# Nanobody substitutions against the ribonuclease P protein component

The target, the ribonuclease P protein component of Negativicoccus succinicivorans: MHELKKADRITQGYEYRRVYQHGRAVIANRLVLYVLPRQGEPTRVGFVTGKKVGNAVARNRARRLLREAYRLHRPQLKPGYHLVLVGRKRLAQASYAEAERDLLYVLRRAKLLQC

The starting nanobody (VHH): QVQLVESGGGLVQAGGSLRLSCAASGRTDSILAMAWFRRAPGKEREFVAAIDEIVDSIYYTDSVKGRFTISRDHAKNTVSLQMNSLRPEDTAVYYCAANMEGGIREEFFTSWGQGTRVTVSA

Predicted starting complex, target first:
């Protein structure tokens, strides 16, 4: 139902760097959300799981948790943002519920949820 | 909870080199970005270089690209700025900064050193 299409994703390196360089970071135990306002554009997201998360298996699991939690909550998000979700070390061992809790926390702190 | 101490400033002739060092102590495992800023006489503090530890990215302001190199030594909890081909306009007090919030905009940096003076003579 809530598929993440290519148009919903940040895909280019310069887009990621712009978000990192100019955006605000909101930090939770298992993930970090970078937020860059992009008035007049749809909200788009990138997912990052780096070497600090662990091996390929751990990074793949962490990426799946980020993507699934985001995908299910995407309908509640305000437009006009470029986002990057970065998995932290503990995400690879998290339950879906823990990942979802941290995602909702950062989305709320960044005021990205439509009431 | 993070203390920063800069060193390595001094007087150098144009074309010369200096290496600045910044030692971090305290809750250093909480650091998510480190940066160098500078303030020239009569000017506002400006960004020079940063390392974003969350995404392993390095940034430089345009005027120093190719001349300055920022690096981090996690074992020693230090960040360094190698400054080559120095110019008189590089004269400033250089500040080391750290941030536990992520991002590299100046307002995100909450821990600052006292600064080290660099003077580049013609």
């Amino acid at each position: 139902m809530h598929e993440l299409k290519k148009a919903d994703r940040i895909t280019q390196g310069y887009e990621y760097r712009r978000v990192y360089q100019h955006g605000r970071a909101v930090i939770a135990n298992r993930l970090v959300l970078y937020v860059l306002p992009r008035q007049g554009e749809p909200t788009r997201v990138g997912f990052v799981t780096g070497k600090k998360v662990g091996n390929a298996v751990a990074r793949n699991r962490a990426r799946r948790l980020l993507r699934e939690a985001y995908r299910l909550h995407r309908p509640q998000l305000k437009p006009g943002y470029h986002l990057v979700l970065v998995g932290r070390k503990r995400l690879a061992q998290a339950s879906y519920a823990e990942a979802e809790r941290d995602l909702l926390y950062v989305l709320r702190r960044a005021k990205l949820l439509q009431c | 909870q993070v203390q920063l101490v800069e060193s390595g400033g001094g007087l150098v002739q144009a074309g010369g080199s200096l290496r600045l060092s910044c030692a971090a102590s305290g809750r250093t495992d909480s650091i998510l970005a480190m940066a160098w800023f500078r303030r020239a006489p009569g000017k506002e503090r400006e960004f020079v270089a940063a390392i974003d530890e969350i995404v392993d990215s390095i940034y430089y302001t345009d005027s120093v690209k190719g001349r300055f190199t920022i690096s981090r030594d996690h074992a020693k909890n230090t960040v360094s700025l190698q400054m080559n081909s120095l110019r008189p306009e590089d004269t400033a007090v250089y500040y080391c900064a750290a941030n536990m919030e992520g991002g590299i905009r100046e307002e995100f940096f909450t821990s600052w050193g006292q600064g080290t003076r660099v003077t580049v003579s013609a």

The site combined target strand residues R24, A25, I27, V32, Y34 and V86 with helical residues R17, Y20, Q21, H22 and K52 and the loop residue G23. The binder's CDR2 covered the largely hydrophobic surface around target Y34, while CDR3 ran along target Q21 to R24. Numbering is sequential along each chain and follows no antibody scheme.

All structures and outcomes here were predicted computationally, and none was checked by experiment. Each candidate was made from, and compared with, the best design up to that point, called the parent sequence.

## I54V

Variant I54V behaved as a weaker binder in the predictions. In the parent sequence, I54 of CDR2 rested against target V32 and Y34, whereas the valine candidate could not be placed reliably. Valine keeps the β-branch but is a carbon shorter, so it probably filled this hydrophobic patch less well.

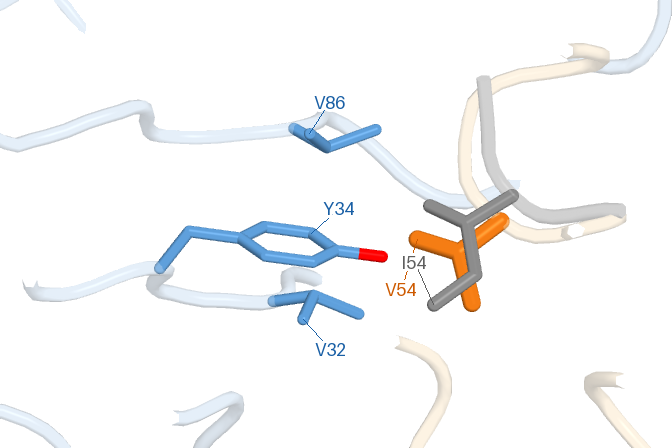
I54V, with the old side chain in gray, the new one in orange, and target V32, Y34 and V86 in blue. These views use one predicted model apiece and draw its polar contacts as dashes; the text follows the consensus of the predictions, so the two can differ.

## T110Q

The takeaway for T110Q was that predicted binding held steady. Neither threonine nor glutamine at this CDR3 position made a lasting contact with the target, as one might expect of a polar side chain facing solvent. The parent sequence kept T110.

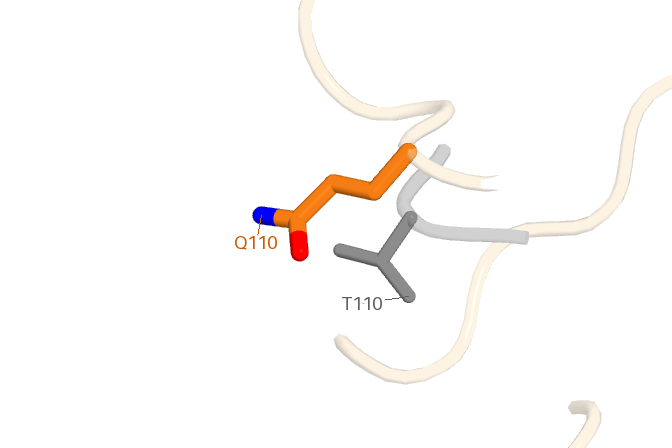
T110Q, with no target residue near enough to draw.

## I104L

I104L in the binder strengthened predicted binding and was carried forward. Both isomers at this CDR3 position lay against target Q21, and nearby, binder F108 lost its contact with target G23. Leucine's more distant branch point may have suited the glutamine better, but the contacts alone did not explain the gain.

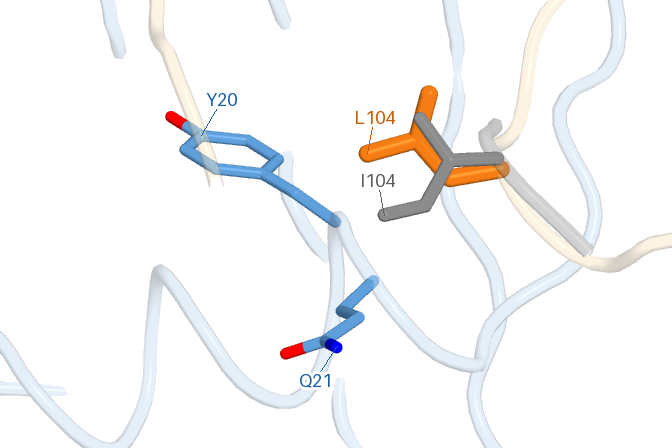
I104L beside target Y20 and Q21.

## R105H

As a variant of the parent sequence, R105H was predicted to be a much weaker binder. The CDR3 arginine had leaned on target H22, and with histidine no dependable binding arrangement emerged. A shorter, mostly neutral ring plausibly lacked the reach or charge needed here.

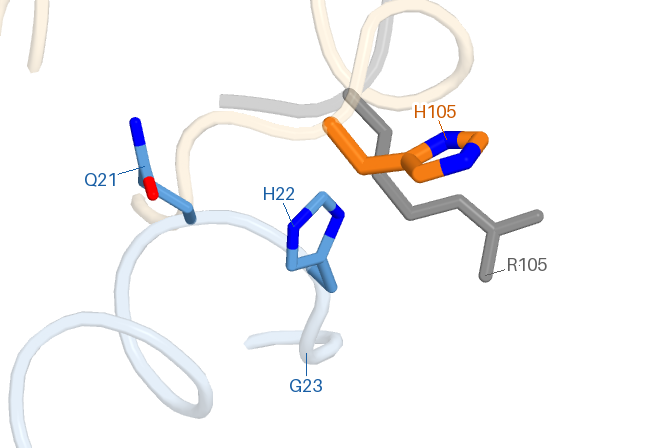
R105H with target Q21, H22 and G23.

## G102R

Relative to the parent sequence, G102R made the modelled interaction far weaker. G102 in CDR3 had only grazed target A25, and the arginine candidate's position on the target was uncertain. There may have been no room for a long, charged side chain, or the loop may have needed glycine's backbone freedom.

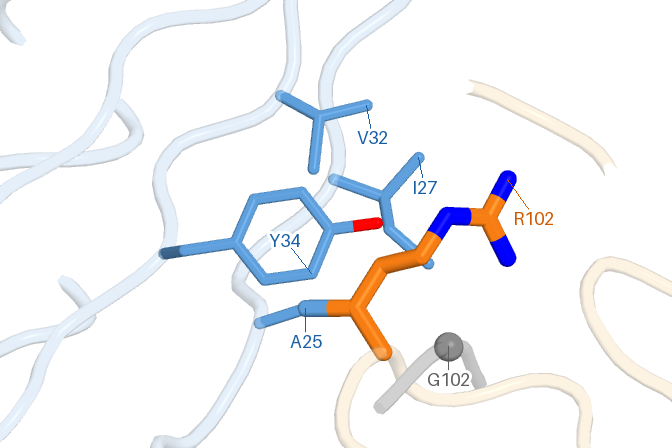
G102R with target A25, I27, V32 and Y34.

## I54L

Variant I54L came out as a severely compromised binder in the predictions. The isoleucine's fit against target V32 and Y34 gave way to a poorly defined complex. Leucine matches isoleucine in volume yet fared worse than valine, which suggested that β-branched shape mattered more than size alone.

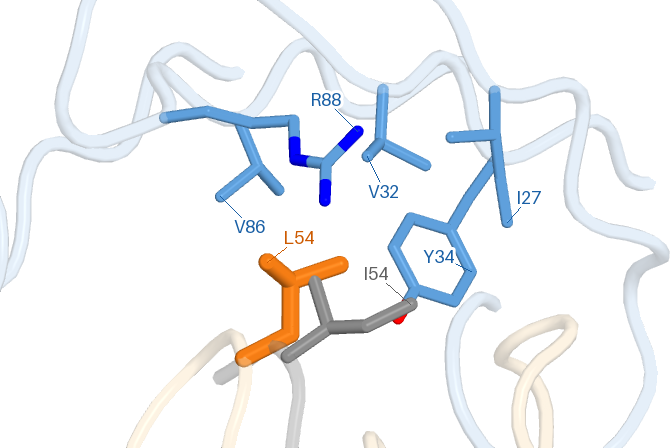
I54L among target I27, V32, Y34, V86 and R88.

## G103A

For G103A, the upshot was that computed binding deteriorated sharply. This CDR3 glycine had skimmed target Y20, G23 and A25, and an added methyl group left the nanobody without a convincing placement. The loop probably passed too close to the target, or turned too tightly, to accept a side chain.

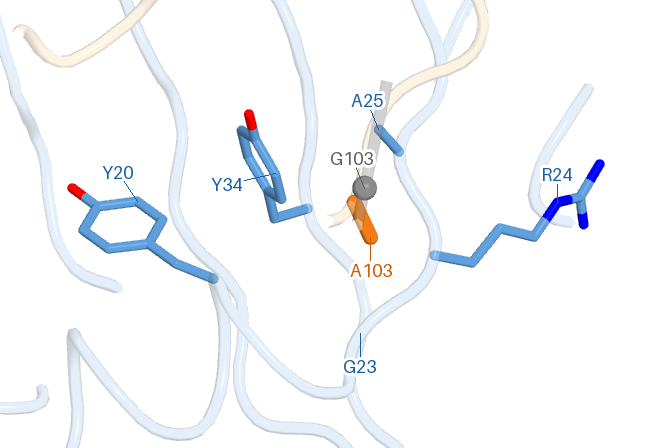
G103A near target Y20, G23, R24, A25 and Y34.

## E101A

E101A in the binder's CDR3 improved predicted binding and became part of the parent sequence. Glutamate and alanine both just brushed target A25 and I27, while binder L32 lost its contact with target I27. No new contact accounted for the gain, though removing a charge beside nonpolar residues may have lowered the cost of shedding water.

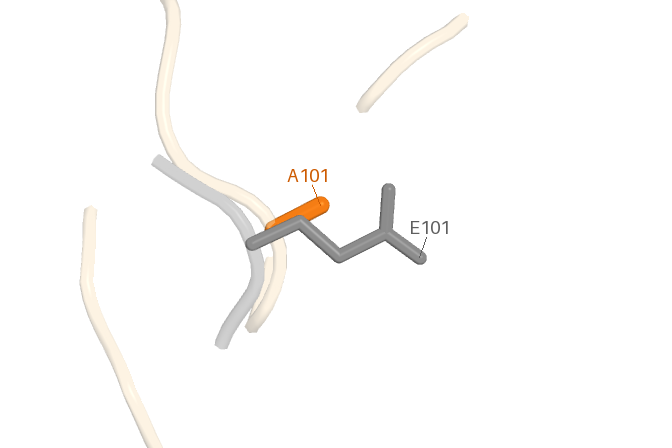
E101A, with no target residue within drawing distance.

## F108E

As a variant of the parent sequence, F108E was predicted to bind about equally well. The CDR3 phenylalanine had sat against target R24, whereas glutamate made only glancing contact with target R24 and A25. Binder R105 picked up a contact with target R24, perhaps compensating. No salt bridge to the glutamate appeared, and F108 was retained.

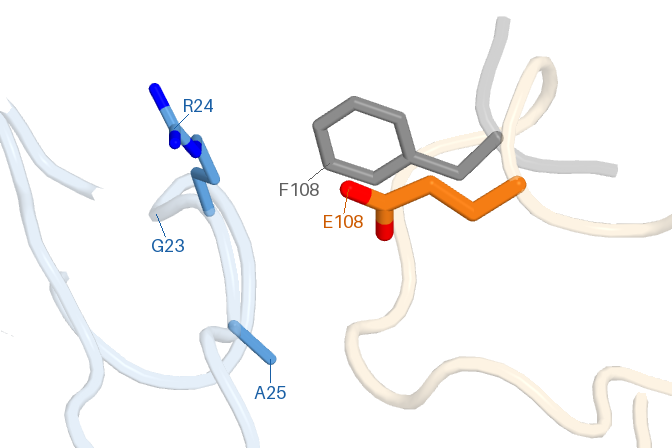
F108E alongside target G23, R24 and A25.

## I54F

Compared with the parent sequence, I54F made the computed interaction much weaker. Where isoleucine had nestled against target V32 and Y34, phenylalanine gave no trustworthy binding geometry. Its ring is hydrophobic but bulkier and lacks the β-branch, again pointing to a patch that selected for shape.

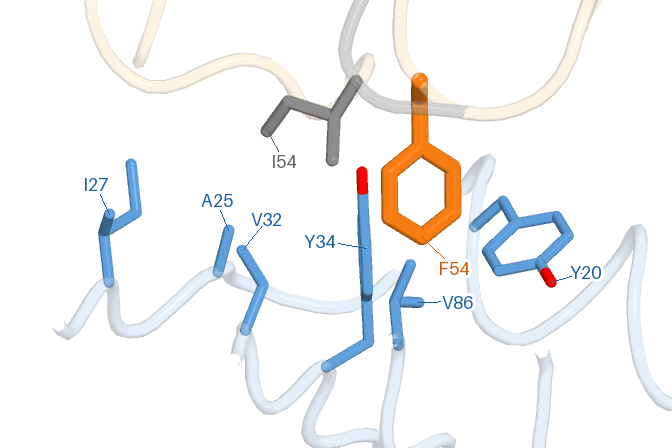
I54F laid onto the earlier design's pose, with target Y20, A25, I27, V32, Y34 and V86.

## V55W

Variant V55W behaved as a greatly impaired binder when modelled. In this parent sequence, V55 of CDR2 contacted target Y20 and V86, but the tryptophan candidate had no well-defined position. The indole was probably too large for the space that valine occupied.

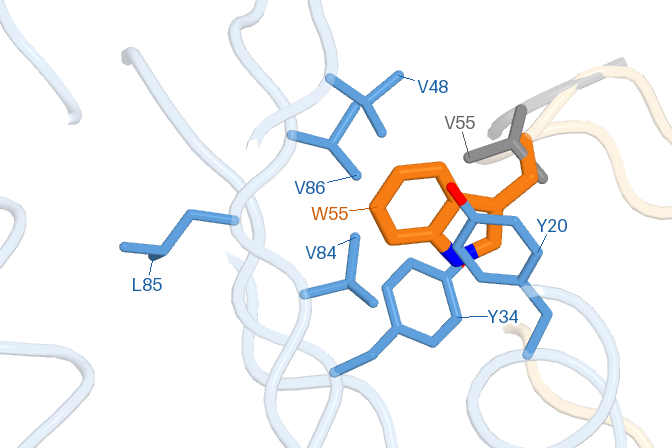
V55W superposed on the earlier design's pose, with target Y20, Y34, V48, V84, L85 and V86.

## Y59R

The takeaway for Y59R was a steep fall in predicted binding. The CDR2 tyrosine had lain across target R17, Y20 and Q21, and with arginine the complex became uncertain. The substitution removed a flat aromatic surface and would have brought positive charge near target R17, and either could have hurt.

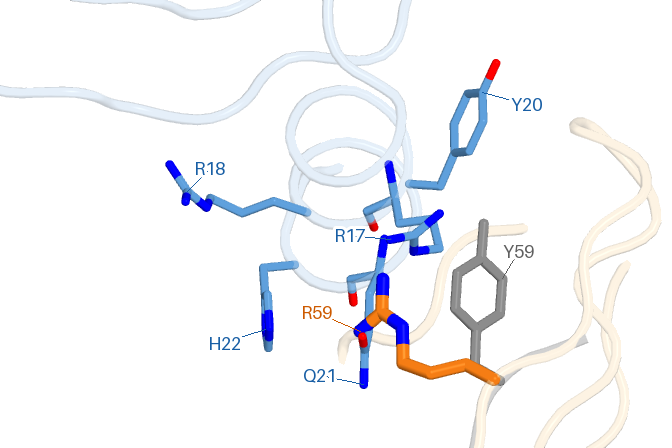
Y59R laid onto the earlier design's pose, with target R17, R18, Y20, Q21 and H22.

## I54L with A101 in place

I54L, now in a binder carrying E101A, greatly weakened predicted binding. Isoleucine still met target V32 and Y34 in the parent sequence, and the leucine candidate again could not be positioned with any certainty. The change in CDR3 had apparently not relaxed this shape preference.

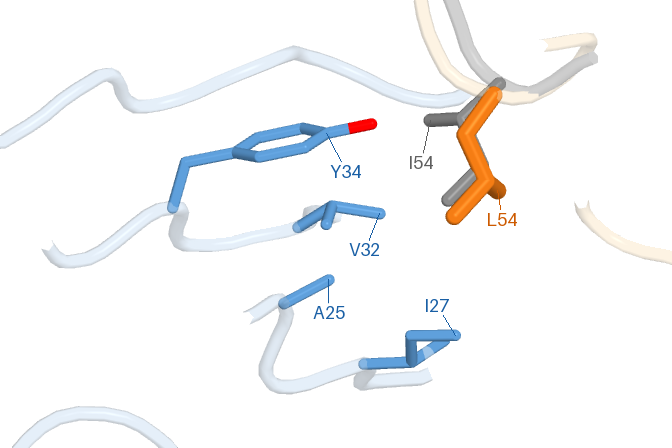
I54L superposed on the earlier design's pose, with target A25, I27, V32 and Y34.

## E53F

As a variant of the parent sequence, E53F was a stronger predicted binder, and it was carried forward. This CDR2 position kept its backbone hydrogen bond to target K52, and the ring gained no contact of its own. Phenylalanine might have influenced the loop's conformation, but the contacts left the improvement unexplained.

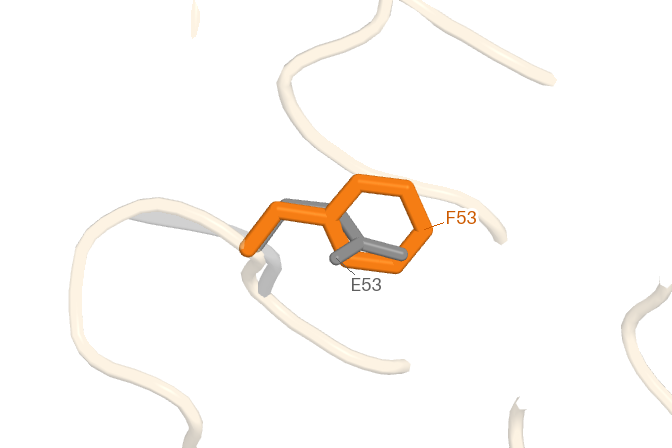
E53F, with no target residue close enough to be shown.

## G103Y

Relative to the parent sequence, G103Y made the predicted interaction far weaker. The glycine had lightly touched target Y20, G23, A25 and Y34, and no credible arrangement was found with tyrosine. Since both a small and a large side chain had fared badly, the position seemed to need glycine itself.

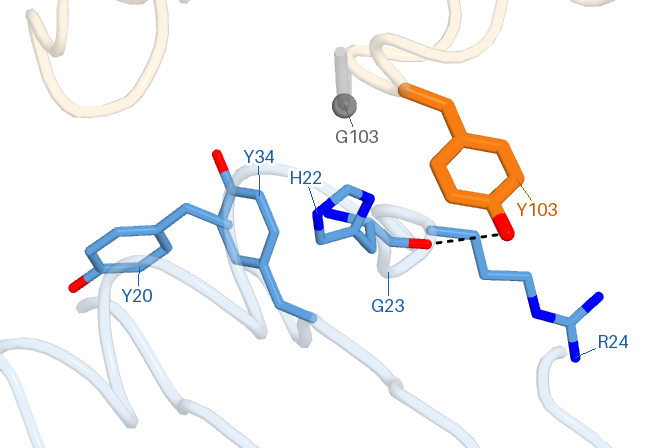
G103Y among target Y20, H22, G23, R24 and Y34.

## D52N

Variant D52N behaved much like the parent sequence in predicted binding and was not kept. Asparagine preserved this CDR2 position's hydrogen bond to target Y34, suggesting that the charge was dispensable. Binder I54 gained contact with target V86, binder A101 formed a backbone-to-backbone hydrogen bond with target A25, and binder G102 made a backbone hydrogen bond to target Y34. Binder V55, meanwhile, lost contact with that tyrosine.

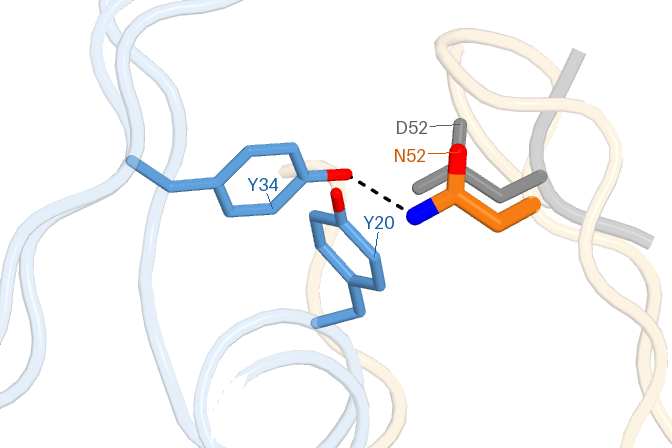
D52N beside target Y20 and Y34.

## R105L

For R105L, the upshot was that modelled binding deteriorated severely. Leucine still met target H22, and backbone-to-backbone hydrogen bonds appeared from binder A101 to target A25 and from binder L104 to target Q21. However, binder F53 lost its hydrogen bond to target K52, and binder V55 its contact with target Y34. Taken with R105H, this suggested that arginine's length or charge mattered beyond simply touching target H22.

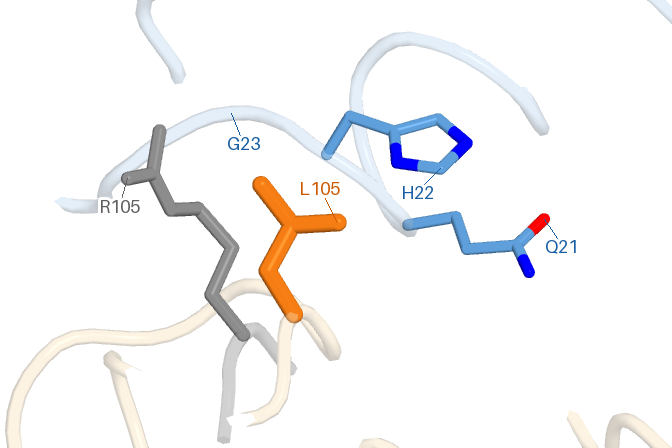
R105L with target Q21, H22 and G23.

## The final design: E53F+E101A+I104L

The best design overall, predicted to bind far better than the start and with a confidently modelled interface: QVQLVESGGGLVQAGGSLRLSCAASGRTDSILAMAWFRRAPGKEREFVAAIDFIVDSIYYTDSVKGRFTISRDHAKNTVSLQMNSLRPEDTAVYYCAANMAGGLREEFFTSWGQGTRVTVSA

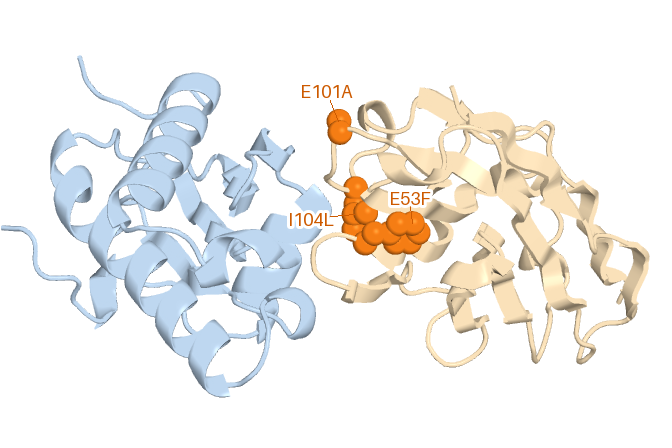
The whole final complex, with the target in pale blue, the binder in pale orange and the side chains changed by E53F+E101A+I104L as orange spheres.

## What this target wants from a binder

The predictions favored a close fit of CDR2 to the surface around target Y34. That meant isoleucine at binder position 54, a compact valine at 55 and an aromatic tyrosine at 59 against the target helix. Either aspartate or asparagine supplied the hydrogen bond at binder position 52. Binder D56 formed a salt bridge with target K52, though it was never varied.

In CDR3, they favored glycines at 102 and 103, leucine at 104 against target Q21, and arginine at 105 against target H22. Phenylalanine at binder position 53 and alanine at 101 were each preferred to glutamate, while 108 and 110 tolerated the substitutions tried. The changes to avoid, by these predictions, were reshaping binder I54, adding bulk at V55 or either glycine, putting arginine at 59, and giving up R105.